The starting design is an antibody Fv whose heavy chain (HC) and light chain (LC) loops lie across the helices of its target, an ESAT-6-like protein from Eubacteriales.

Starting design: VH: QVQLQQSDAELVKPGASVKISCKASGYTFIFNEMHWVKQKPEQGLEWIGYIDPLNGDTKYNEKFKGKATLTADKSSSTAYMQLNSLTSEDSAVYFCKMNNGRYWGQGTTLTVSS VL: DIVMTQSQKFMSTSLGNRVSVTCKASQNIIKKLAWFQQKPGQSPKTLIYSASNRRSGVPDRFTGSGSGTDFTLTINNVQSEDLAEYFCQQDFWTPATFGGGTKLEIK

Target: MNIKVDLTQLGETIKVYDTAVNDIKTAFSDLDSAINTLKSTDWKSGASRQYFSTYDDSWKQNMIRQQEILEHLKSCLEYARTEYEAVYGKVNTLGQNI

Predicted structure:
Amino acid sequence: MNIKVDLTQLGETIKVYDTAVNDIKTAFSDLDSAINTLKSTDWKSGASRQYFSTYDDSWKQNMIRQQEILEHLKSCLEYARTEYEAVYGKVNTLGQNI
Amino acid sequence: QVQLQQSDAELVKPGASVKISCKASGYTFIFNEMHWVKQKPEQGLEWIGYIDPLNGDTKYNEKFKGKATLTADKSSSTAYMQLNSLTSEDSAVYFCKMNNGRYWGQGTTLTVSS
Amino acid sequence: DIVMTQSQKFMSTSLGNRVSVTCKASQNIIKKLAWFQQKPGQSPKTLIYSASNRRSGVPDRFTGSGSGTDFTLTINNVQSEDLAEYFCQQDFWTPATFGGGTKLEIK
């Protein structure tokens, strides 16, 4: 067998990346929820205002950017799978969701 | 604390449309996909689809393409599901939930009656 | 589609006993499985996510185990409030699919 692309393995890899993106989103949601809980406490000081501002303006924005990058990579892999399936007689896959 | 608050029960006539809302709080709305699930007594649970509020991307179960339309409003942290051309088969409880299955809305009962 | 099978539709037990609810996936879903509890007229309540992680506020007597295709929800020291239906769901790949449910009766 001299086929250069294993479509089954590519499909499994796409599923793993989709799962990893979802896991990262969950971790961000958990962290964000914990920060919101901390905001609701009586810790109200100059230090707490600086901490929450740093989270909102920096860390949170970076997490959003990382999610965008991961979604883009997943889309590229799904597109690649669709192109290879079309060439090798495989059809009806994730590329239609672009 | 994460909470998904759905709109109230609906009683509608066949052929109408309905729009069910799901307001998210306790986390940043765009960090998780919002999923929608249909539950009928005796028929179990069916996945309808999801919307990713980050970029507006949707994915639908083939059974619900044309029946359901998913949208989201980032500014209000609210997801919406519109159900069109209602029939008695659409009578069910509809839930929103987060992708990872951790949190569910309280459910919205839809009754389609002539 | 990934088929999720709960082979026991009904289970009956006594207070204080240990019960195990099983769920089998038609293909490898690694640990992308959640367990829900649903009482009549209520929304599902998540007990376990990622096969073994308890949601905050869920009693320690609920434990999840398994990976790949075979998963188990174990309820130790069954309490009267555990009378409910239990569902598994995979979130590995779309469409997300649910098990048929297992109704736990306490006698």

All structures and binding changes described here are computed predictions, and none has been checked by experiment. Numbering is sequential along each chain, and binder residues are marked HC or LC.

In CDR-H1, HC T28 hydrogen-bonds to target D32 and K60, while HC I30 and F31 rest against target I64. HC E33 and D52 form salt bridges with target K25, although both also lie near the negative charge of target E71. Further salt bridges join HC R102 to target D30 and LC K32 to target D23, and LC F92 and W93 lean on target K15.

What does the swap HC T28I do in CDR-H1? It is predicted to be harmful. Threonine hydrogen-bonds to target D32 and K60, whereas the isoleucine variant cannot be placed reliably. Isoleucine is also branched but has no hydroxyl, so lost polar bonding is a likely cause. The starting design stays.

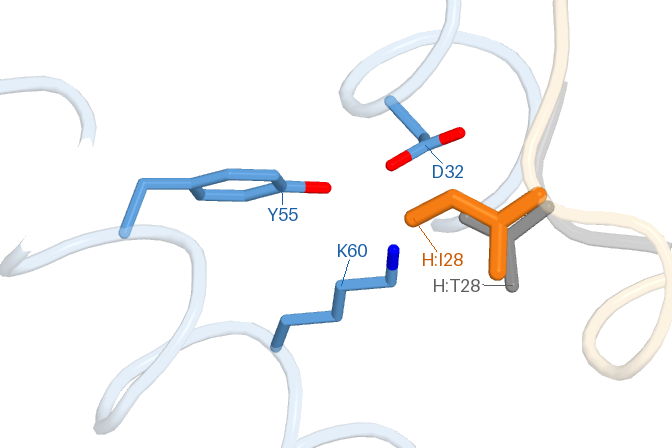
HC T28I is laid onto the earlier pose, with the old side chain gray, the new one orange, and target D32, Y55 and K60 blue. Here and below, any dashes link polar atoms that lie close in one sampled model; the text counts only contacts that most of the models share.

How does LC F92W fare in CDR-L3? The prediction is that it is harmful, and it is dropped. Phenylalanine lies against target K15, but the position of tryptophan is uncertain. A lysine's hydrocarbon stem can support an aromatic ring, though the double ring may be too bulky here.

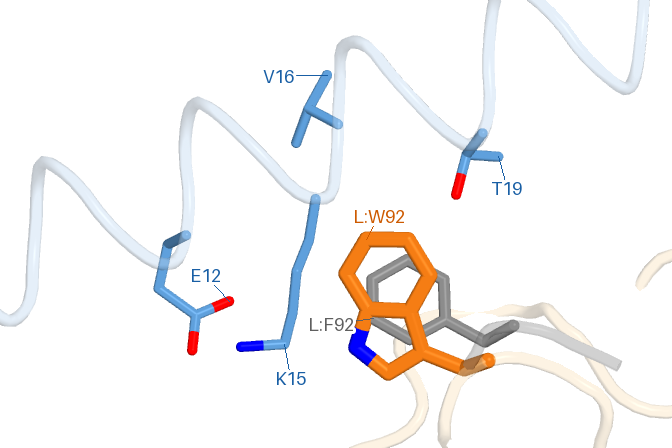
LC F92W is shown with target E12, K15, V16 and T19.

What about an acid at the same position, LC F92D? This too is predicted to be harmful, so phenylalanine stays. Aspartate could in principle pair with target K15, but no dependable structure emerges to show it. The short, charged side chain probably cannot replace the ring's packing surface.

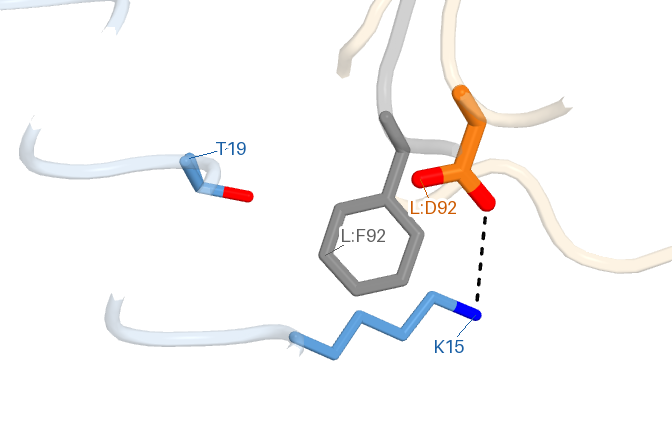
LC F92D appears beside target K15 and T19.

What happens when HC I30Q, HC D52E and LC K32E come together? The variant is predicted to be harmful and is discarded. Beforehand, HC I30 touches target I64, HC D52 pairs with target K25, and LC K32 rests on target T19 while pairing with target D23. The new contacts are unresolved. Putting an acid opposite target D23 is a plausible problem, but no swap can be blamed individually.

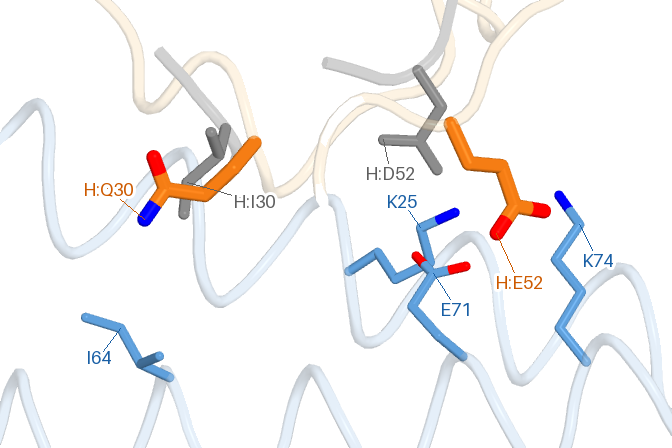
HC D52E and I30Q are shown with target K25, I64, E71 and K74.

How does the combination of HC F31L, HC N99G and LC F92L compare? It is also predicted to be harmful, leaving the starting design in place. HC F31 spans a broad patch including target F28, M63 and I64, HC N99 in CDR-H3 grazes target N22, and LC F92 meets target K15. The variant has no trustworthy pose. Lost aromatic surface or a floppier loop could contribute, but these effects cannot be separated.

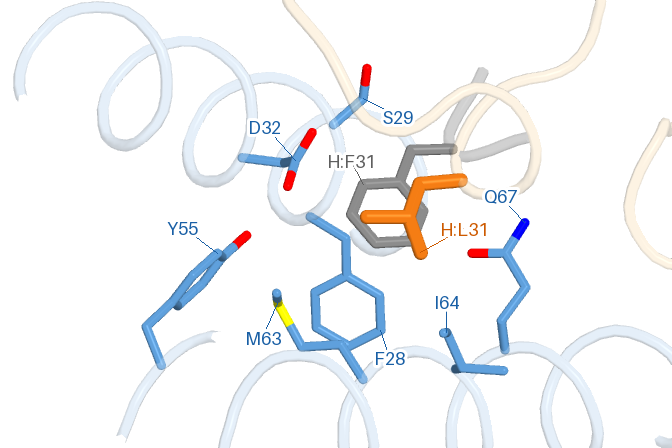
HC F31L is drawn among target F28, S29, D32, Y55, M63, I64 and Q67.

What follows from HC L54K in CDR-H2? This swap is predicted to be helpful and gives the best design so far. Leucine rests against target Q67 and E68, while lysine lies along target I64 and Q67 and forms a salt bridge with target E71. Nearby, HC F31 gains a backbone hydrogen bond to target Q67, and HC E33 is no longer close to target E71. Lysine seems to suit this acidic patch by offering both a stem for packing and a positive tip.

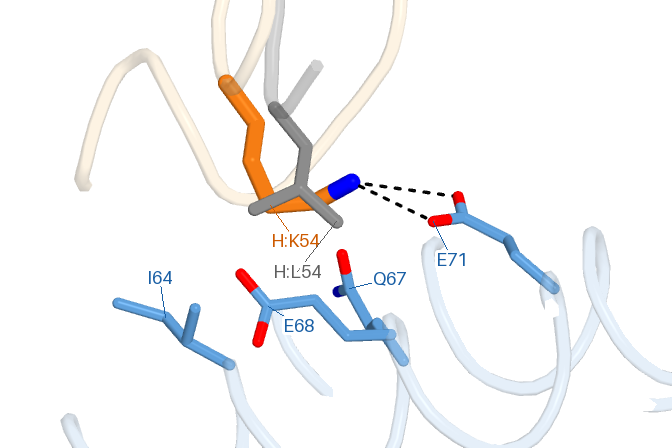
HC L54K is shown with target I64, Q67, E68 and E71.

What does HC F31L do as a single swap on this design? It is predicted to be helpful and is carried forward. Leucine gives up the ring's contacts with target F28, K60, M63 and I64, keeping those with target S29 and D32 and the backbone bond to target Q67. Meanwhile HC Y27, N32 and E33 settle against target S33, S29 and K25, respectively. The smaller side chain may let the whole loop sit more snugly. The earlier combination containing this swap was therefore a poor guide to its effect here.

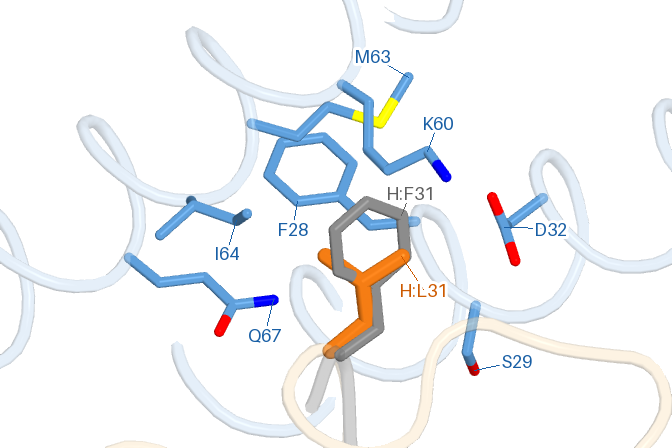
HC F31L appears with target F28, S29, D32, K60, M63, I64 and Q67.

What is the effect of HC D52Y in CDR-H2? It is predicted to be very harmful, and aspartate is retained. The acid forms a salt bridge with target K25, while the tyrosine variant finds no reliable placement. Any relief from repulsion by target E71 is apparently outweighed, perhaps because the large ring crowds the site as well as removing the charge pair.

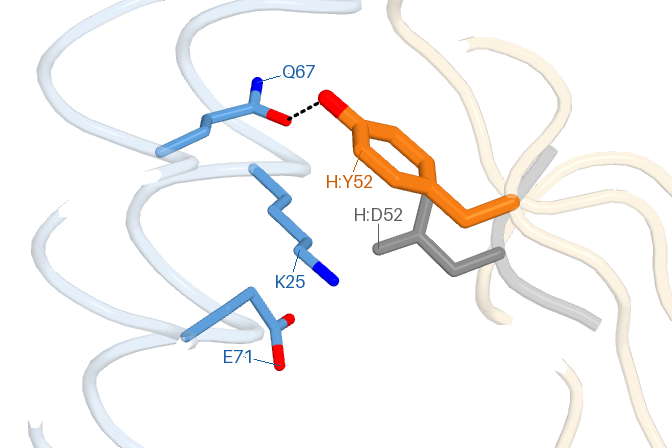
HC D52Y is drawn near target K25, Q67 and E71.

How does HC K54H turn out? The swap is predicted to be strongly harmful, so lysine stays. In the best design so far, lysine lies against target Q67 and E68. Histidine touches and hydrogen-bonds to target E68 but leaves target Q67. The backbone bonds from HC L31 to target Q67 and from LC F92 to target T19 also vanish, as does the contact of HC N32 with target K25. A rigid, mostly neutral ring may shift the binder at a cost the new bond cannot repay.

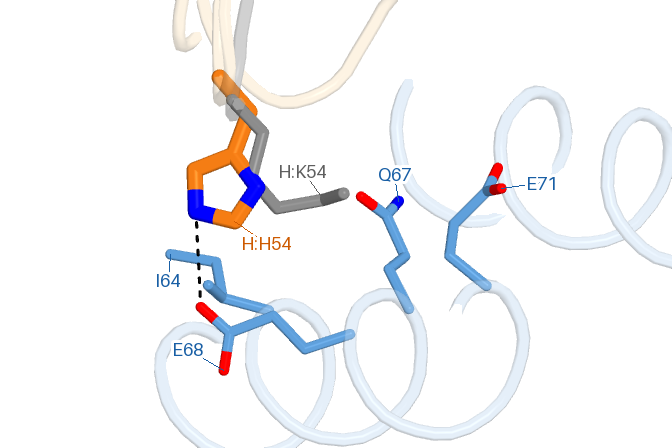
HC K54H is shown beside target I64, Q67, E68 and E71.

What comes of shortening an acid in CDR-H1 with HC E33D? The change is predicted to be helpful and joins the best design so far. Both acids press against target K25 and form a salt bridge with it, so the contacts do not explain the gain. Aspartate may simply have less flexibility to lose on binding.

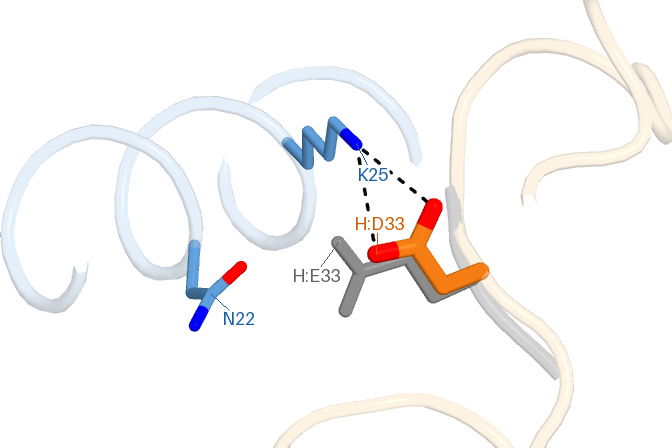
HC E33D appears with target N22 and K25.

And HC N99H, in CDR-H3? It is predicted to be harmless but no real improvement, and is not kept. Asparagine touches and hydrogen-bonds to target N22, whereas histidine only touches it. Elsewhere, target T26 gains contact with LC Y49 and loses a hydrogen bond to HC N32. These changes may roughly cancel.

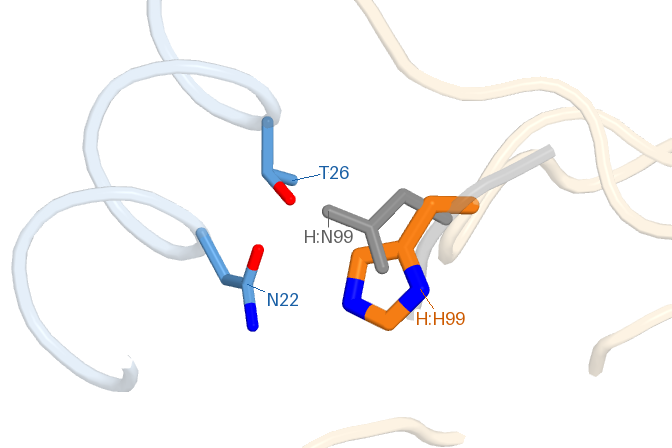
HC N99H is drawn with target N22 and T26.

What do HC D52N, LC S50N and LC A96Y do together? They are predicted to be helpful, and all three are carried forward. HC N52 trades the salt bridge with target K25 for a hydrogen bond to target E71, removing a like-charge encounter, while HC D33 still pairs with that lysine. HC K54 also gains a hydrogen bond to target Q67. Neither LC position had a steady contact before, but now LC N50 in CDR-L2 brushes target D23 and LC Y96 in CDR-L3 brushes target D18 and N22. Relief of repulsion is a reasonable explanation, though the credit belongs to the group.

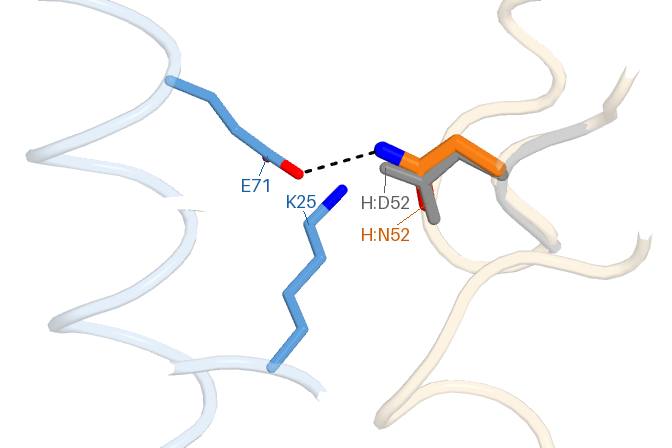
HC D52N is shown with target K25 and E71.

How does exchanging one base for another, LC K32R, affect CDR-L1? The effect is predicted to be neutral, so lysine remains. Both side chains lie on target T19 and form a salt bridge with target D23, suggesting that either positive group serves. A hydrogen bond gained between HC N99 and target N22 brings no clear benefit.

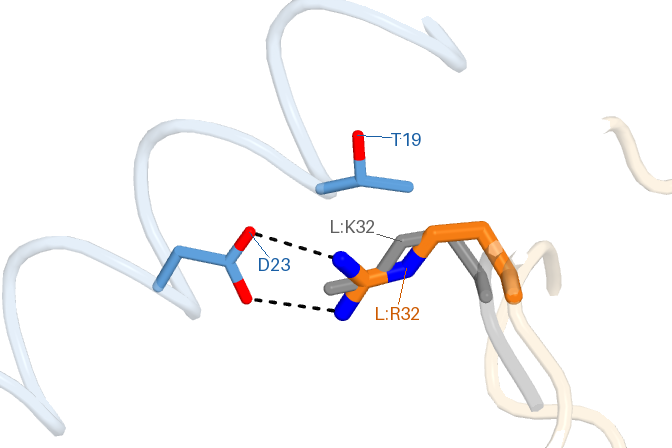
LC K32R appears beside target T19 and D23.

What does adding a hydroxyl with LC F92Y change? Predicted binding is about the same, making this a harmless swap that is not adopted. Both rings rest on target K15 and T19. Taken with the tryptophan and aspartate variants, this suggests that the site prefers a single aromatic ring.

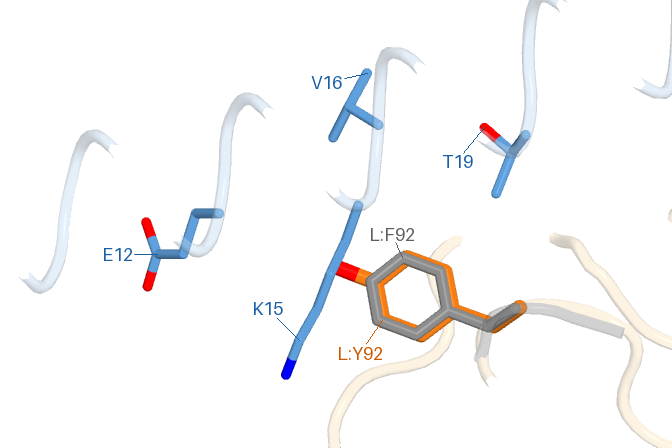
LC F92Y is drawn with target E12, K15, V16 and T19.

What results from combining HC G26D, Y27G and D33E in CDR-H1? The variant is predicted to be very harmful and is set aside. Before the swaps, HC G26 makes a backbone hydrogen bond to target N36, HC Y27 leans on target S33, and HC D33 pairs with target K25. Afterwards the arrangement is uncertain. Moving the glycine and removing the ring may distort the loop, and HC D33E reverses an earlier predicted gain, but the share of each is unknown.

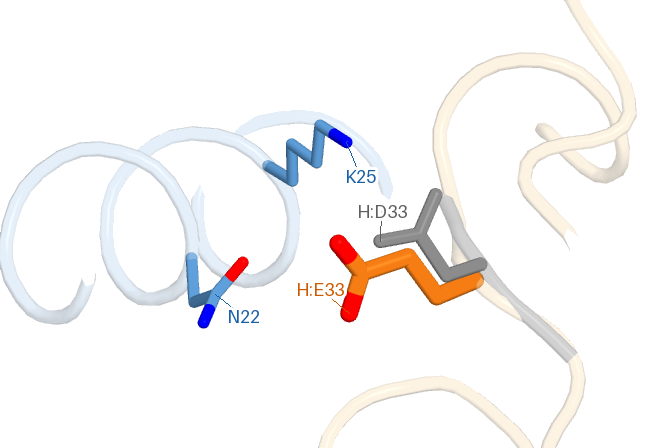
HC D33E is laid onto the earlier pose beside target N22 and K25.

The best design overall carries HC F31L, E33D, D52N and L54K with LC S50N and A96Y. It is predicted to bind far better than the start, and its interface is modelled with confidence.

Final design: VH: QVQLQQSDAELVKPGASVKISCKASGYTFILNDMHWVKQKPEQGLEWIGYINPKNGDTKYNEKFKGKATLTADKSSSTAYMQLNSLTSEDSAVYFCKMNNGRYWGQGTTLTVSS VL: DIVMTQSQKFMSTSLGNRVSVTCKASQNIIKKLAWFQQKPGQSPKTLIYNASNRRSGVPDRFTGSGSGTDFTLTINNVQSEDLAEYFCQQDFWTPYTFGGGTKLEIK

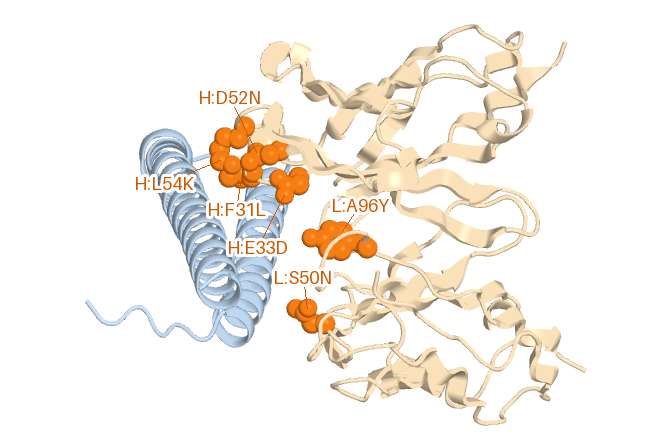
The whole final complex is shown with the target pale blue, the binder pale orange, and side chains that differ from the start as orange spheres.

The predictions favor a binder that seats CDR-H1 closely on the target's helices, with a hydrogen-bonding threonine at HC 28, leucine rather than phenylalanine at HC 31, and a short acid at HC 33 for target K25. Near target E71 they favor lysine at HC 54 and, on the evidence of a combined variant only, a small neutral amide at HC 52. Positive side chains at HC 102 and LC 32 meet target D30 and D23, while phenylalanine or tyrosine at LC 92 joins LC W93 against target K15, although HC 102 and LC 93 are never varied. The predictions argue against isoleucine at HC 28, tyrosine at HC 52, histidine at HC 54, and tryptophan or aspartate at LC 92. Less certainly, they also discourage an acid at LC 32 and disturbing HC G26 and Y27.